# Side-chain replacements in a minibinder against a Rhodospirillales mobilization protein

A helical valine sat at the heart of the site on the target, a mobilization protein from Rhodospirillales, in a nonpolar patch bordered by charged side chains. The binder was a helical miniprotein of 79 residues.

Target sequence: MAKRTDDEILADLTAKQREIETRINAVKARSKERARKEETRRKVLVGAVILAEAERSEAAKQRLQALLDKHLVRPIDREVFGLPPRPDQPGQAAVSGDSTTRLEGGDRP

Starting binder sequence: PSIPEKIYKKVKESGKWDAESVAEHILEQLEEEGLLEFIEEDVLGVSGSVAALAAGNREEFEKYLEIYLEAFKEMKAAQ

The two are predicted to dock like this:
């Protein structure tokens, strides 16, 4: 019987280690992709539930729109949710939004 | 047929109009079109499409989805 050298044993073990690492990486990639898809699905469903509640309750709709008006910037997002385009912003530090906010506040009394 | 038409027909054929089934059809179709990676940043618009279709409002479903589809295609072309 041929006697294996230490170099041959190390080479064999190294090859097995690489094979195991390849299998681990493949499992990690599949798990990560599955997790990403599930997170996206969960977010879409949560959003859909919130939007459906806003259709059933005018109070919920007004609160949701106020929240979205405060946080949505992109014209595409605002259009989808029926919000007017945000005013042009000369700069973040210069934006107080007073005239738009004043008009809404002026409508209050 | 347009992407919204494909989705609508699949949901109609399934007969399942709950939000989970509708979302599955939308996400599956977007994945088939190579657009799934772009919705990860724009989930809220896709949520609006799900809510509209689940409520039987085909017109709003198509409106919401087409707006985001145009954006996704532009982002894909810019790669």
């Amino acid at each position: 019987m041929a006697k294996r050298t230490d170099d041959e044993i190390l080479a064999d073990l190294t090859a097995k280690q690489r094979e195991i690492e390849t299998r681990i990486n493949a499992v990690k990639a599949r798990s990560k992709e599955r997790a990403r898809k599930e997170e996206t699905r969960r977010k879409v469903l949560v959003g859909a539930v919130i939007l459906a509640e806003a259709e059933r309750s005018e109070a919920a709709k007004q609160r949701l729109q106020a929240l979205l008006d405060k946080h949505l910037v992109r014209p595409i997002d605002r259009e989808v949710f029926g919000l007017p385009p945000r005013p042009d912003q000369p700069g973040q530090a210069a934006v107080s939004g007073d005239s738009t906010t004043r008009l809404e506040g002026g409508d209050r009394p | 047929p347009s992407i919204p038409e494909k989705i609508y027909k699949k949901v109609k054929e399934s007969g399942k109009w709950d939000a989970e089934s509708v979302a599955e059809h939308i996400l599956e179709q977007l994945e088939e079109e190579g657009l799934l990676e772009f919705i990860e940043e724009d989930v809220l618009g896709v949520s609006g499409s799900v809510a509209a279709l689940a409520a039987g409002n085909r017109e709003e479903f198509e409106k919401y989805l087409e707006i985001y589809l145009e954006a996704f295609k532009e982002m894909k072309a810019a790669q």

All structures and changes in binding described here were computed, not measured. Each mutant was made from, and compared with, the parent sequence, meaning the best design at that point. Replacements were always in the binder.

1. Ser47 to Phe was paired with Ile67 to Asn. The serine, in helix 4, had hydrogen-bonded to the backbone of target Val44 and lain against Gly47, while the isoleucine, in helix 5, had covered target Ile76, Glu79 and Val80. The pair was predicted to impair binding. No reliable pose emerged, but a ring might have been too large so near the target's backbone, and an amide too polar for the isoleucine's place.

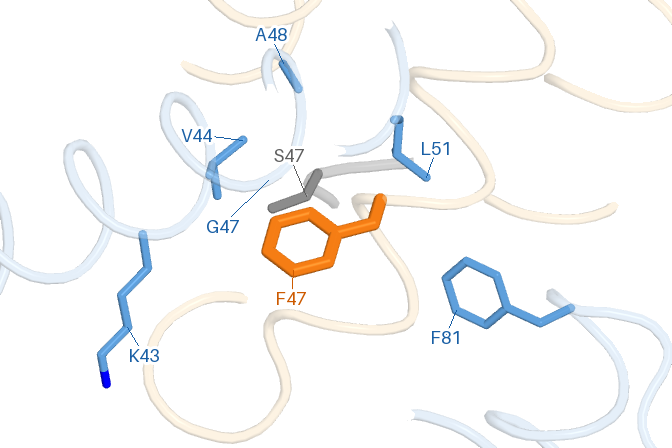
Ser47 to Phe near target Val44 and Gly47, with the old side chain gray, the new one orange and target residues blue. These views use one predicted model apiece and draw its polar contacts as dashes; the discussion ignores those that don't recur across predictions.

2. Val43 to Trp and Val50 to Ile enlarged two helix 4 residues, the first touching target Lys43 and Val44, the second target Val44 and Ala48. Predicted binding hardly changed, and the parent sequence was kept. Trp43 held the same partners, suggesting spare room there, while Ile50 retained only target Ala48.

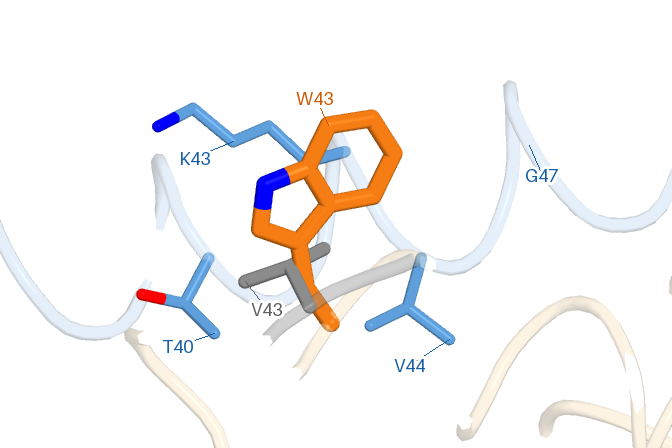
Val43 to Trp beside target Lys43 and Val44.

3. Ala23 to Trp altered a helix 2 contact with target Leu45, and Leu44 to Thr a helix 4 contact with target Leu72 and Phe81. The modelled interface deteriorated sharply. The binder could not be placed with confidence; crowding by the indole and lost nonpolar surface at position 44 were both plausible causes.

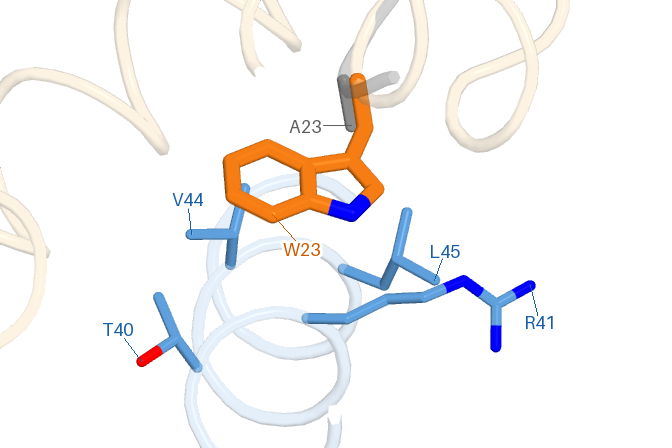
Ala23 to Trp near target Arg41 and Leu45.

4. Val43 to Glu came with Gly48 to Trp, both in helix 4. The valine had rested on target Lys43 and Val44, and the glycine had only grazed target Leu51. The result was a predicted loss, without a trustworthy pose. Burying a carboxylate may have been costly, or tryptophan may have exceeded the available space.

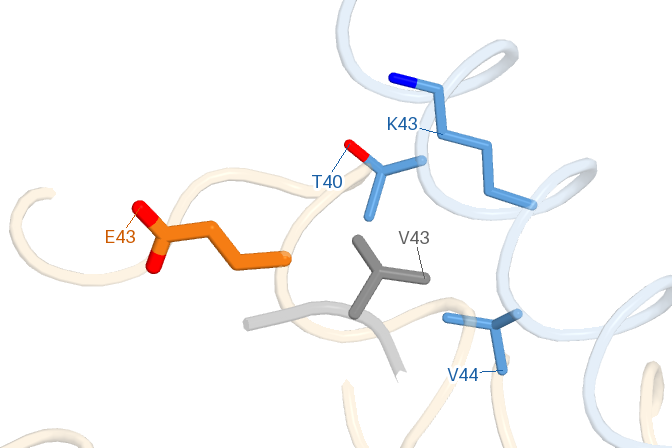
Val43 to Glu, laid onto the parent's pose, by target Lys43 and Val44.

5. Glu40 to Ser and Ser47 to Gly changed the helix 3 residue salt-bridged to target Arg36 and the one hydrogen-bonded to target Val44. The modelled interaction became much weaker. No dependable structure resulted, although both replacements removed a group that had made a polar contact, and glycine might also have loosened helix 4.

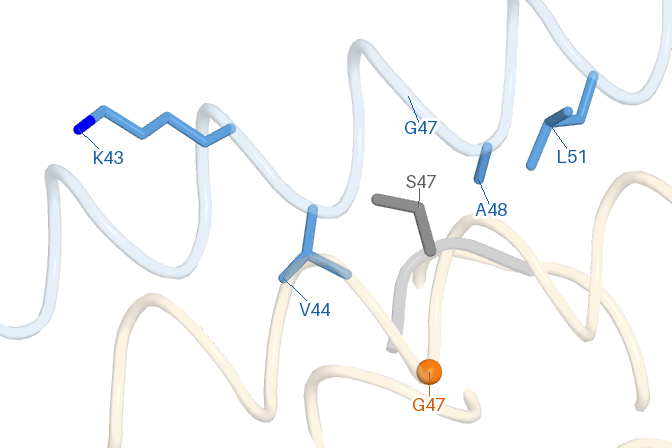
Ser47 to Gly, laid onto the parent's pose, by target Val44 and Gly47.

6. Glu31 to His, in helix 2, accompanied Glu40 to Arg. Glu31 had paired with target Lys37 while lying near the like charge of target Glu33, and Glu40 had paired with target Arg36. The predicted effect was strongly negative. The pose was uncertain, but removing two acids and adding a base probably suited this positively charged stretch poorly.

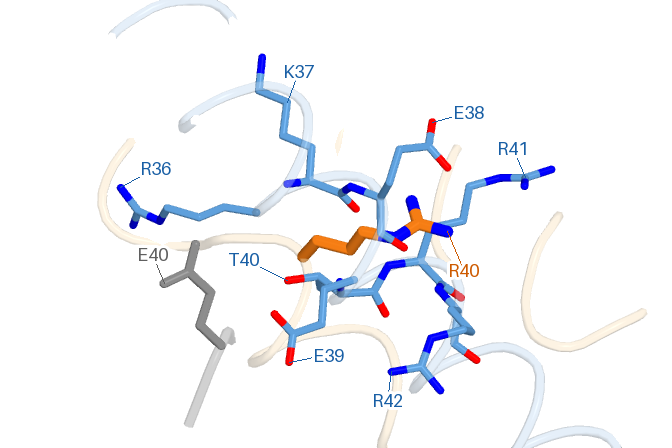
Glu40 to Arg, laid onto the parent's pose, near target Arg36 and Lys37.

7. Glu24 to Asp was combined with Asp42 to Tyr. Glu24, in helix 2, had formed a salt bridge with target Arg41; Asp42, in a loop, had formed one with target Arg74 but also lay close to target Asp77. The modelled interface improved, and this mutant became the parent sequence. Asp24 kept its bridge, Tyr42 lay against target Arg74, and binder Glu41 gained a salt bridge and a backbone hydrogen bond to that arginine. Relief of repulsion from target Asp77 was a plausible reason, though neither replacement was tested alone.

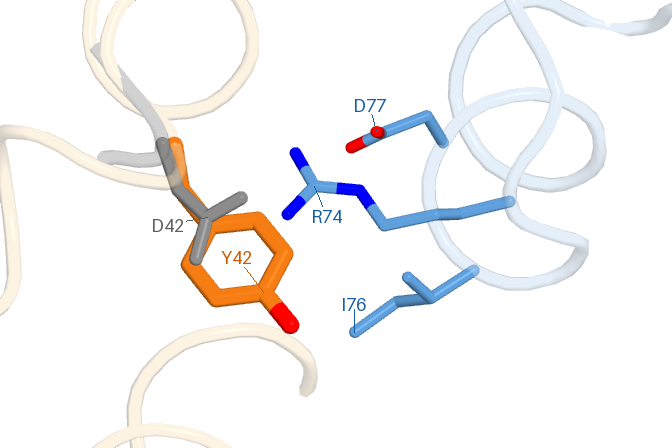
Asp42 to Tyr beside target Arg74 and Asp77.

8. Glu40 to Asp shortened the partner of target Arg36, and Ala51 to Ile enlarged a helix 4 residue then touching target Leu51. A large predicted loss followed. Asp40 hydrogen-bonded to target Thr40 in place of the salt bridge, Ile51 met target Ala48, and binder Leu44 lost target Leu72. The branched side chain may have displaced helix 4, adding to the cost of the missing bridge.

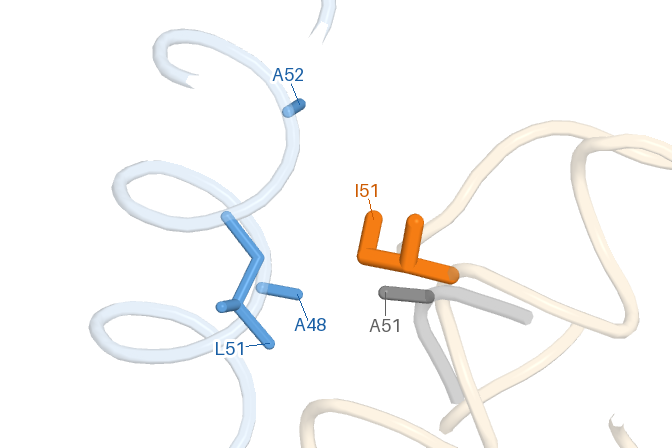
Ala51 to Ile facing target Ala48, Leu51 and Ala52.

9. Glu40 to Asp was next joined by Tyr42 to His, at the positions contacting target Arg36 and Arg74 respectively. The modelled interaction got weaker. His42 lay against target Arg74 and hydrogen-bonded to it, while Asp40 again exchanged target Arg36 for Thr40. The acid's shorter reach might have been responsible, but the smaller ring could not be excluded.

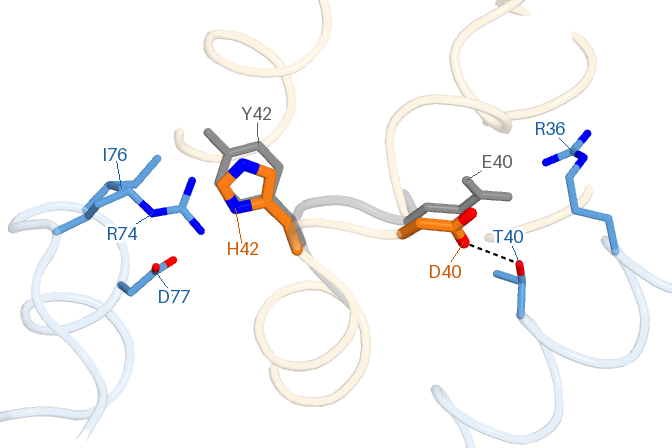
Tyr42 to His and Glu40 to Asp, with target Arg36, Thr40 and Arg74.

10. Val43 to Leu was made with Tyr68 to Trp. The valine had contacted target Lys43 and Val44; the tyrosine, in helix 5, had covered target Ile76 and Val80 and hydrogen-bonded to Asp77. Together they were predicted to impair binding severely. Leu43 kept the valine's partners, whereas Trp68 held only target Val80, which made loss of the tyrosine's hydroxyl and fit the likelier explanation.

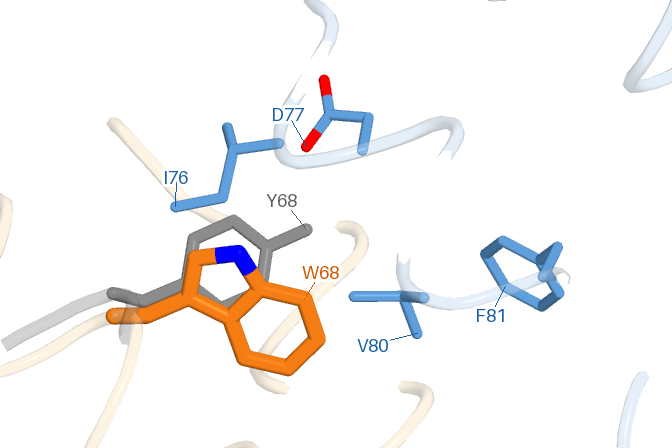
Tyr68 to Trp near target Ile76, Asp77 and Val80.

11. Glu20 to Gln and Tyr42 to Lys changed a helix 2 residue lying on target Leu45 and the loop residue lying on target Arg74. The modelled interface deteriorated greatly. With no credible pose, I could only infer that lysine was repelled by the arginine, or that the basic site favored keeping the acid.

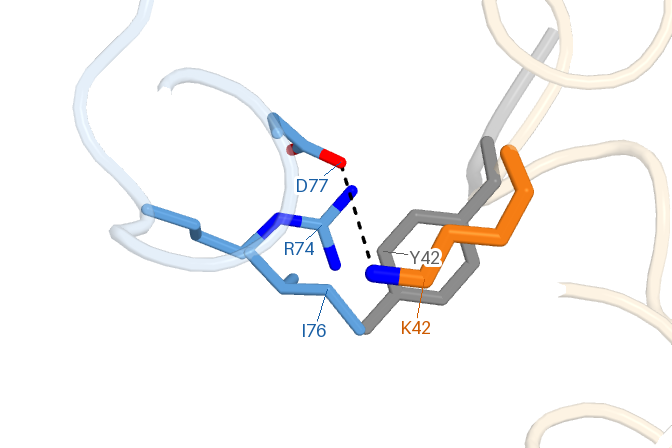
Tyr42 to Lys beside target Arg74 and Asp77.

12. Ala51 to Ile returned with Tyr64 to Phe, in helix 5. The old residues had touched target Leu51 and Val80 respectively. The predicted loss was large, and the binding geometry remained unresolved. Both mutants carrying Ile51 had now fared badly, which suggested a tight space without clearing the accompanying replacements.

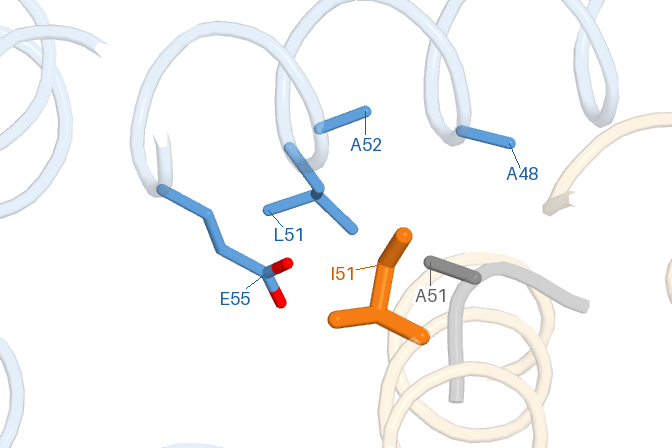
Ala51 to Ile near target Ala48, Leu51 and Glu55.

13. Glu40 to Asp was paired with Ile67 to Leu. The glutamate had bridged to target Arg36, and the isoleucine had rested on target Ile76 and Val80. The predicted effect was roughly neutral, so the parent sequence stayed. Leu67 touched target Ile76 and Glu79, and this time Asp40 reached both target Arg36 and Thr40. The shorter acid seemed tolerable when its salt bridge survived.

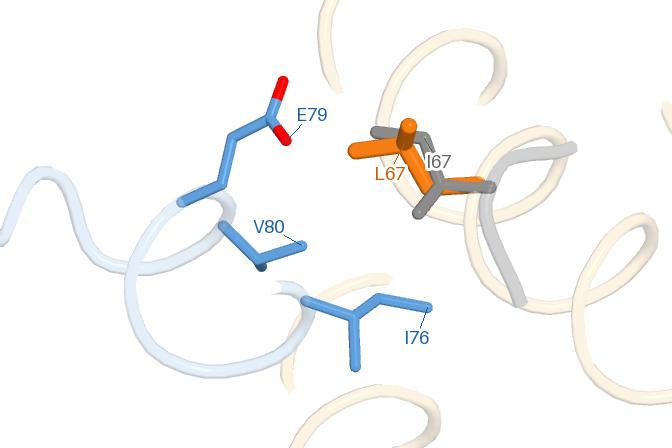
Ile67 to Leu against target Ile76, Glu79 and Val80.

14. Ala19 to Phe came with Tyr42 to Asn. The alanine, in helix 2, had scarcely reached target Leu45, and the tyrosine had leaned on target Arg74. The modelled interaction became much stronger, and both replacements were carried forward. Phe19 covered target Val49 and Ala52, Asn42 hydrogen-bonded to target Arg74, and binder Glu20 gained a salt bridge to target Arg41. New nonpolar burial and a compact, neutral partner for the arginine could both have contributed.

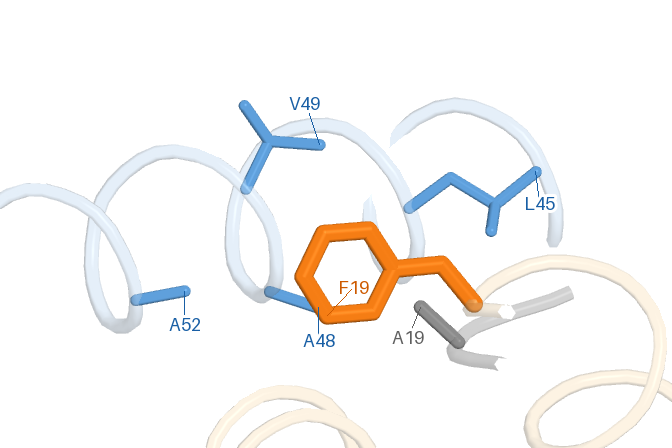
Ala19 to Phe near target Leu45, Val49 and Ala52.

15. Leu36 to Ile and Glu41 to Arg both fell in helix 3, where the leucine had lain on target Lys37 and the glutamate had made a backbone hydrogen bond to target Arg74. Predicted binding stayed about level, and neither was kept. Ile36 merely brushed target Glu33. Arg41 preserved the backbone bond, which perhaps explained why reversing the charge was tolerated.

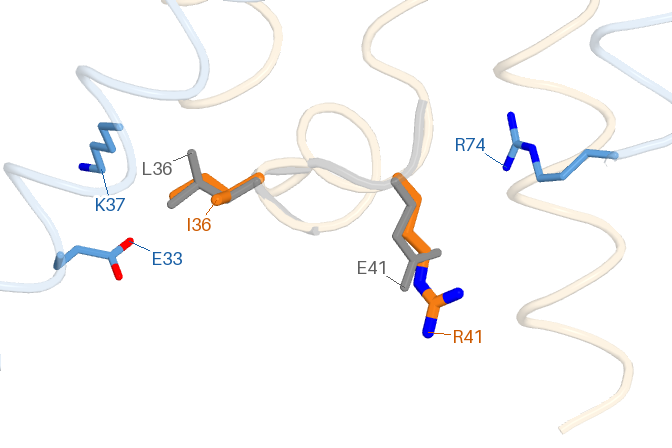
Leu36 to Ile and Glu41 to Arg, with target Glu33, Lys37 and Arg74.

16. Phe19 to Tyr added a hydroxyl to the ring on target Val49 and Ala52, while Glu41 to Asp shortened the residue bonded to target Arg74. There was no clear predicted gain or loss, and the parent sequence stood. Tyr19 kept only target Val49, and Asp41 made little contact with the arginine. The contacts did not explain why this cost so little.

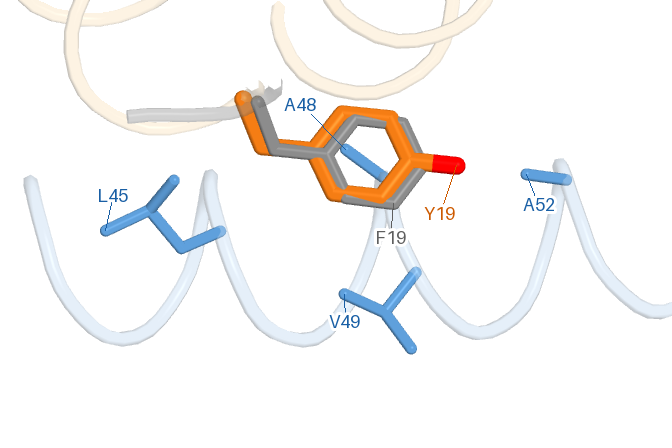
Phe19 to Tyr beside target Val49 and Ala52.

17. Phe19 to Ile was combined with Gly48 to Leu. The ring had covered target Val49 and Ala52, and the glycine had been just within reach of target Leu51. This mutant was predicted to improve binding and became the parent sequence. Ile19 settled on target Ala48 and Val49, while Leu48 reached target Leu51, Val80 and Phe81. Filling that nonpolar space with a good helix former probably helped, although its share was not isolated.

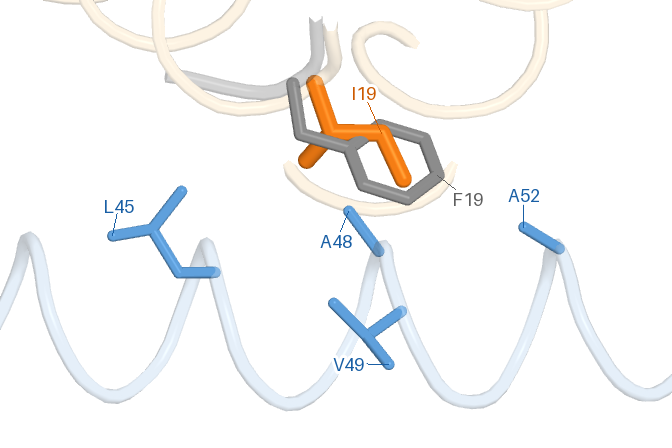
Phe19 to Ile beside target Ala48 and Val49.

18. Ile39 to Asn accompanied Leu44 to Tyr. The isoleucine, in helix 3, had lightly touched target Thr40, and the leucine had nestled among target Leu72, Asp77 and Phe81. The predicted effect was strongly negative. Asn39 made no lasting contact, Tyr44 shifted to target Val80 and Phe81, and binder Glu20, Leu36 and Glu41 lost contacts. The larger, more polar ring may have unseated the binder, or asparagine may have disturbed its fold.

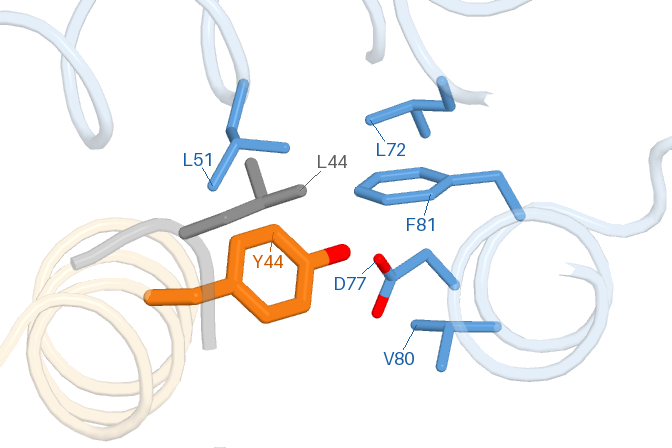
Leu44 to Tyr among target Leu72, Val80 and Phe81.

The best design overall was mutant 17, with a confidently modelled interface and a large predicted gain over the start. Its net replacements were Ala19 to Ile, Glu24 to Asp, Asp42 to Asn and Gly48 to Leu.

Final binder sequence: PSIPEKIYKKVKESGKWDIESVADHILEQLEEEGLLEFIEENVLGVSLSVAALAAGNREEFEKYLEIYLEAFKEMKAAQ

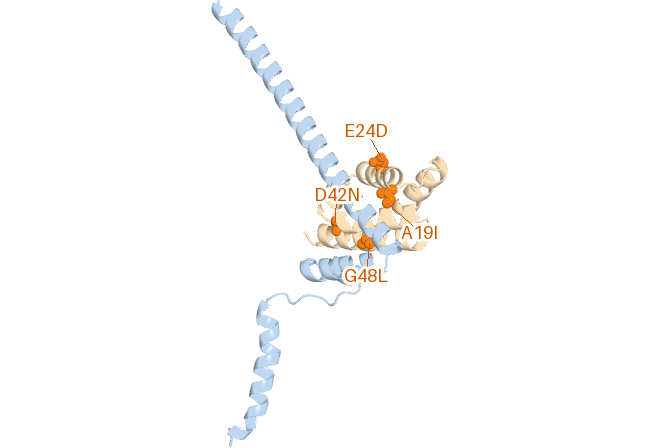
The final complex, with the target pale blue, the binder pale orange and side chains differing from the start as orange spheres.

The predictions favored a nonpolar core on binder helix 4, with Val43 and Val46 on target Val44, and Leu44 and Leu48 around target Phe81. Small residues suited the closest approaches: Ser47 bonding to the target's backbone, and Ala51 facing target Ala48. On the flanks, the models preferred a sizeable hydrophobic residue at binder position 19, against target Val49, and Tyr64, Ile67 and Tyr68 over target Ile76 and Val80, with Tyr68 also bonding to target Asp77.

At the rim, they favored acids at binder positions 20, 24, 31 and 40, facing target Arg41, Lys37 and Arg36, and a neutral hydrogen-bonding residue such as asparagine at 42 for target Arg74. Because replacements came in pairs, the things to avoid remained inferences: bulk at binder positions 23, 47 and 51, glycine at 47, positive charge at 40 or 42, an acid at 43, polar groups at 44 or 67, and tryptophan at 48 or 68.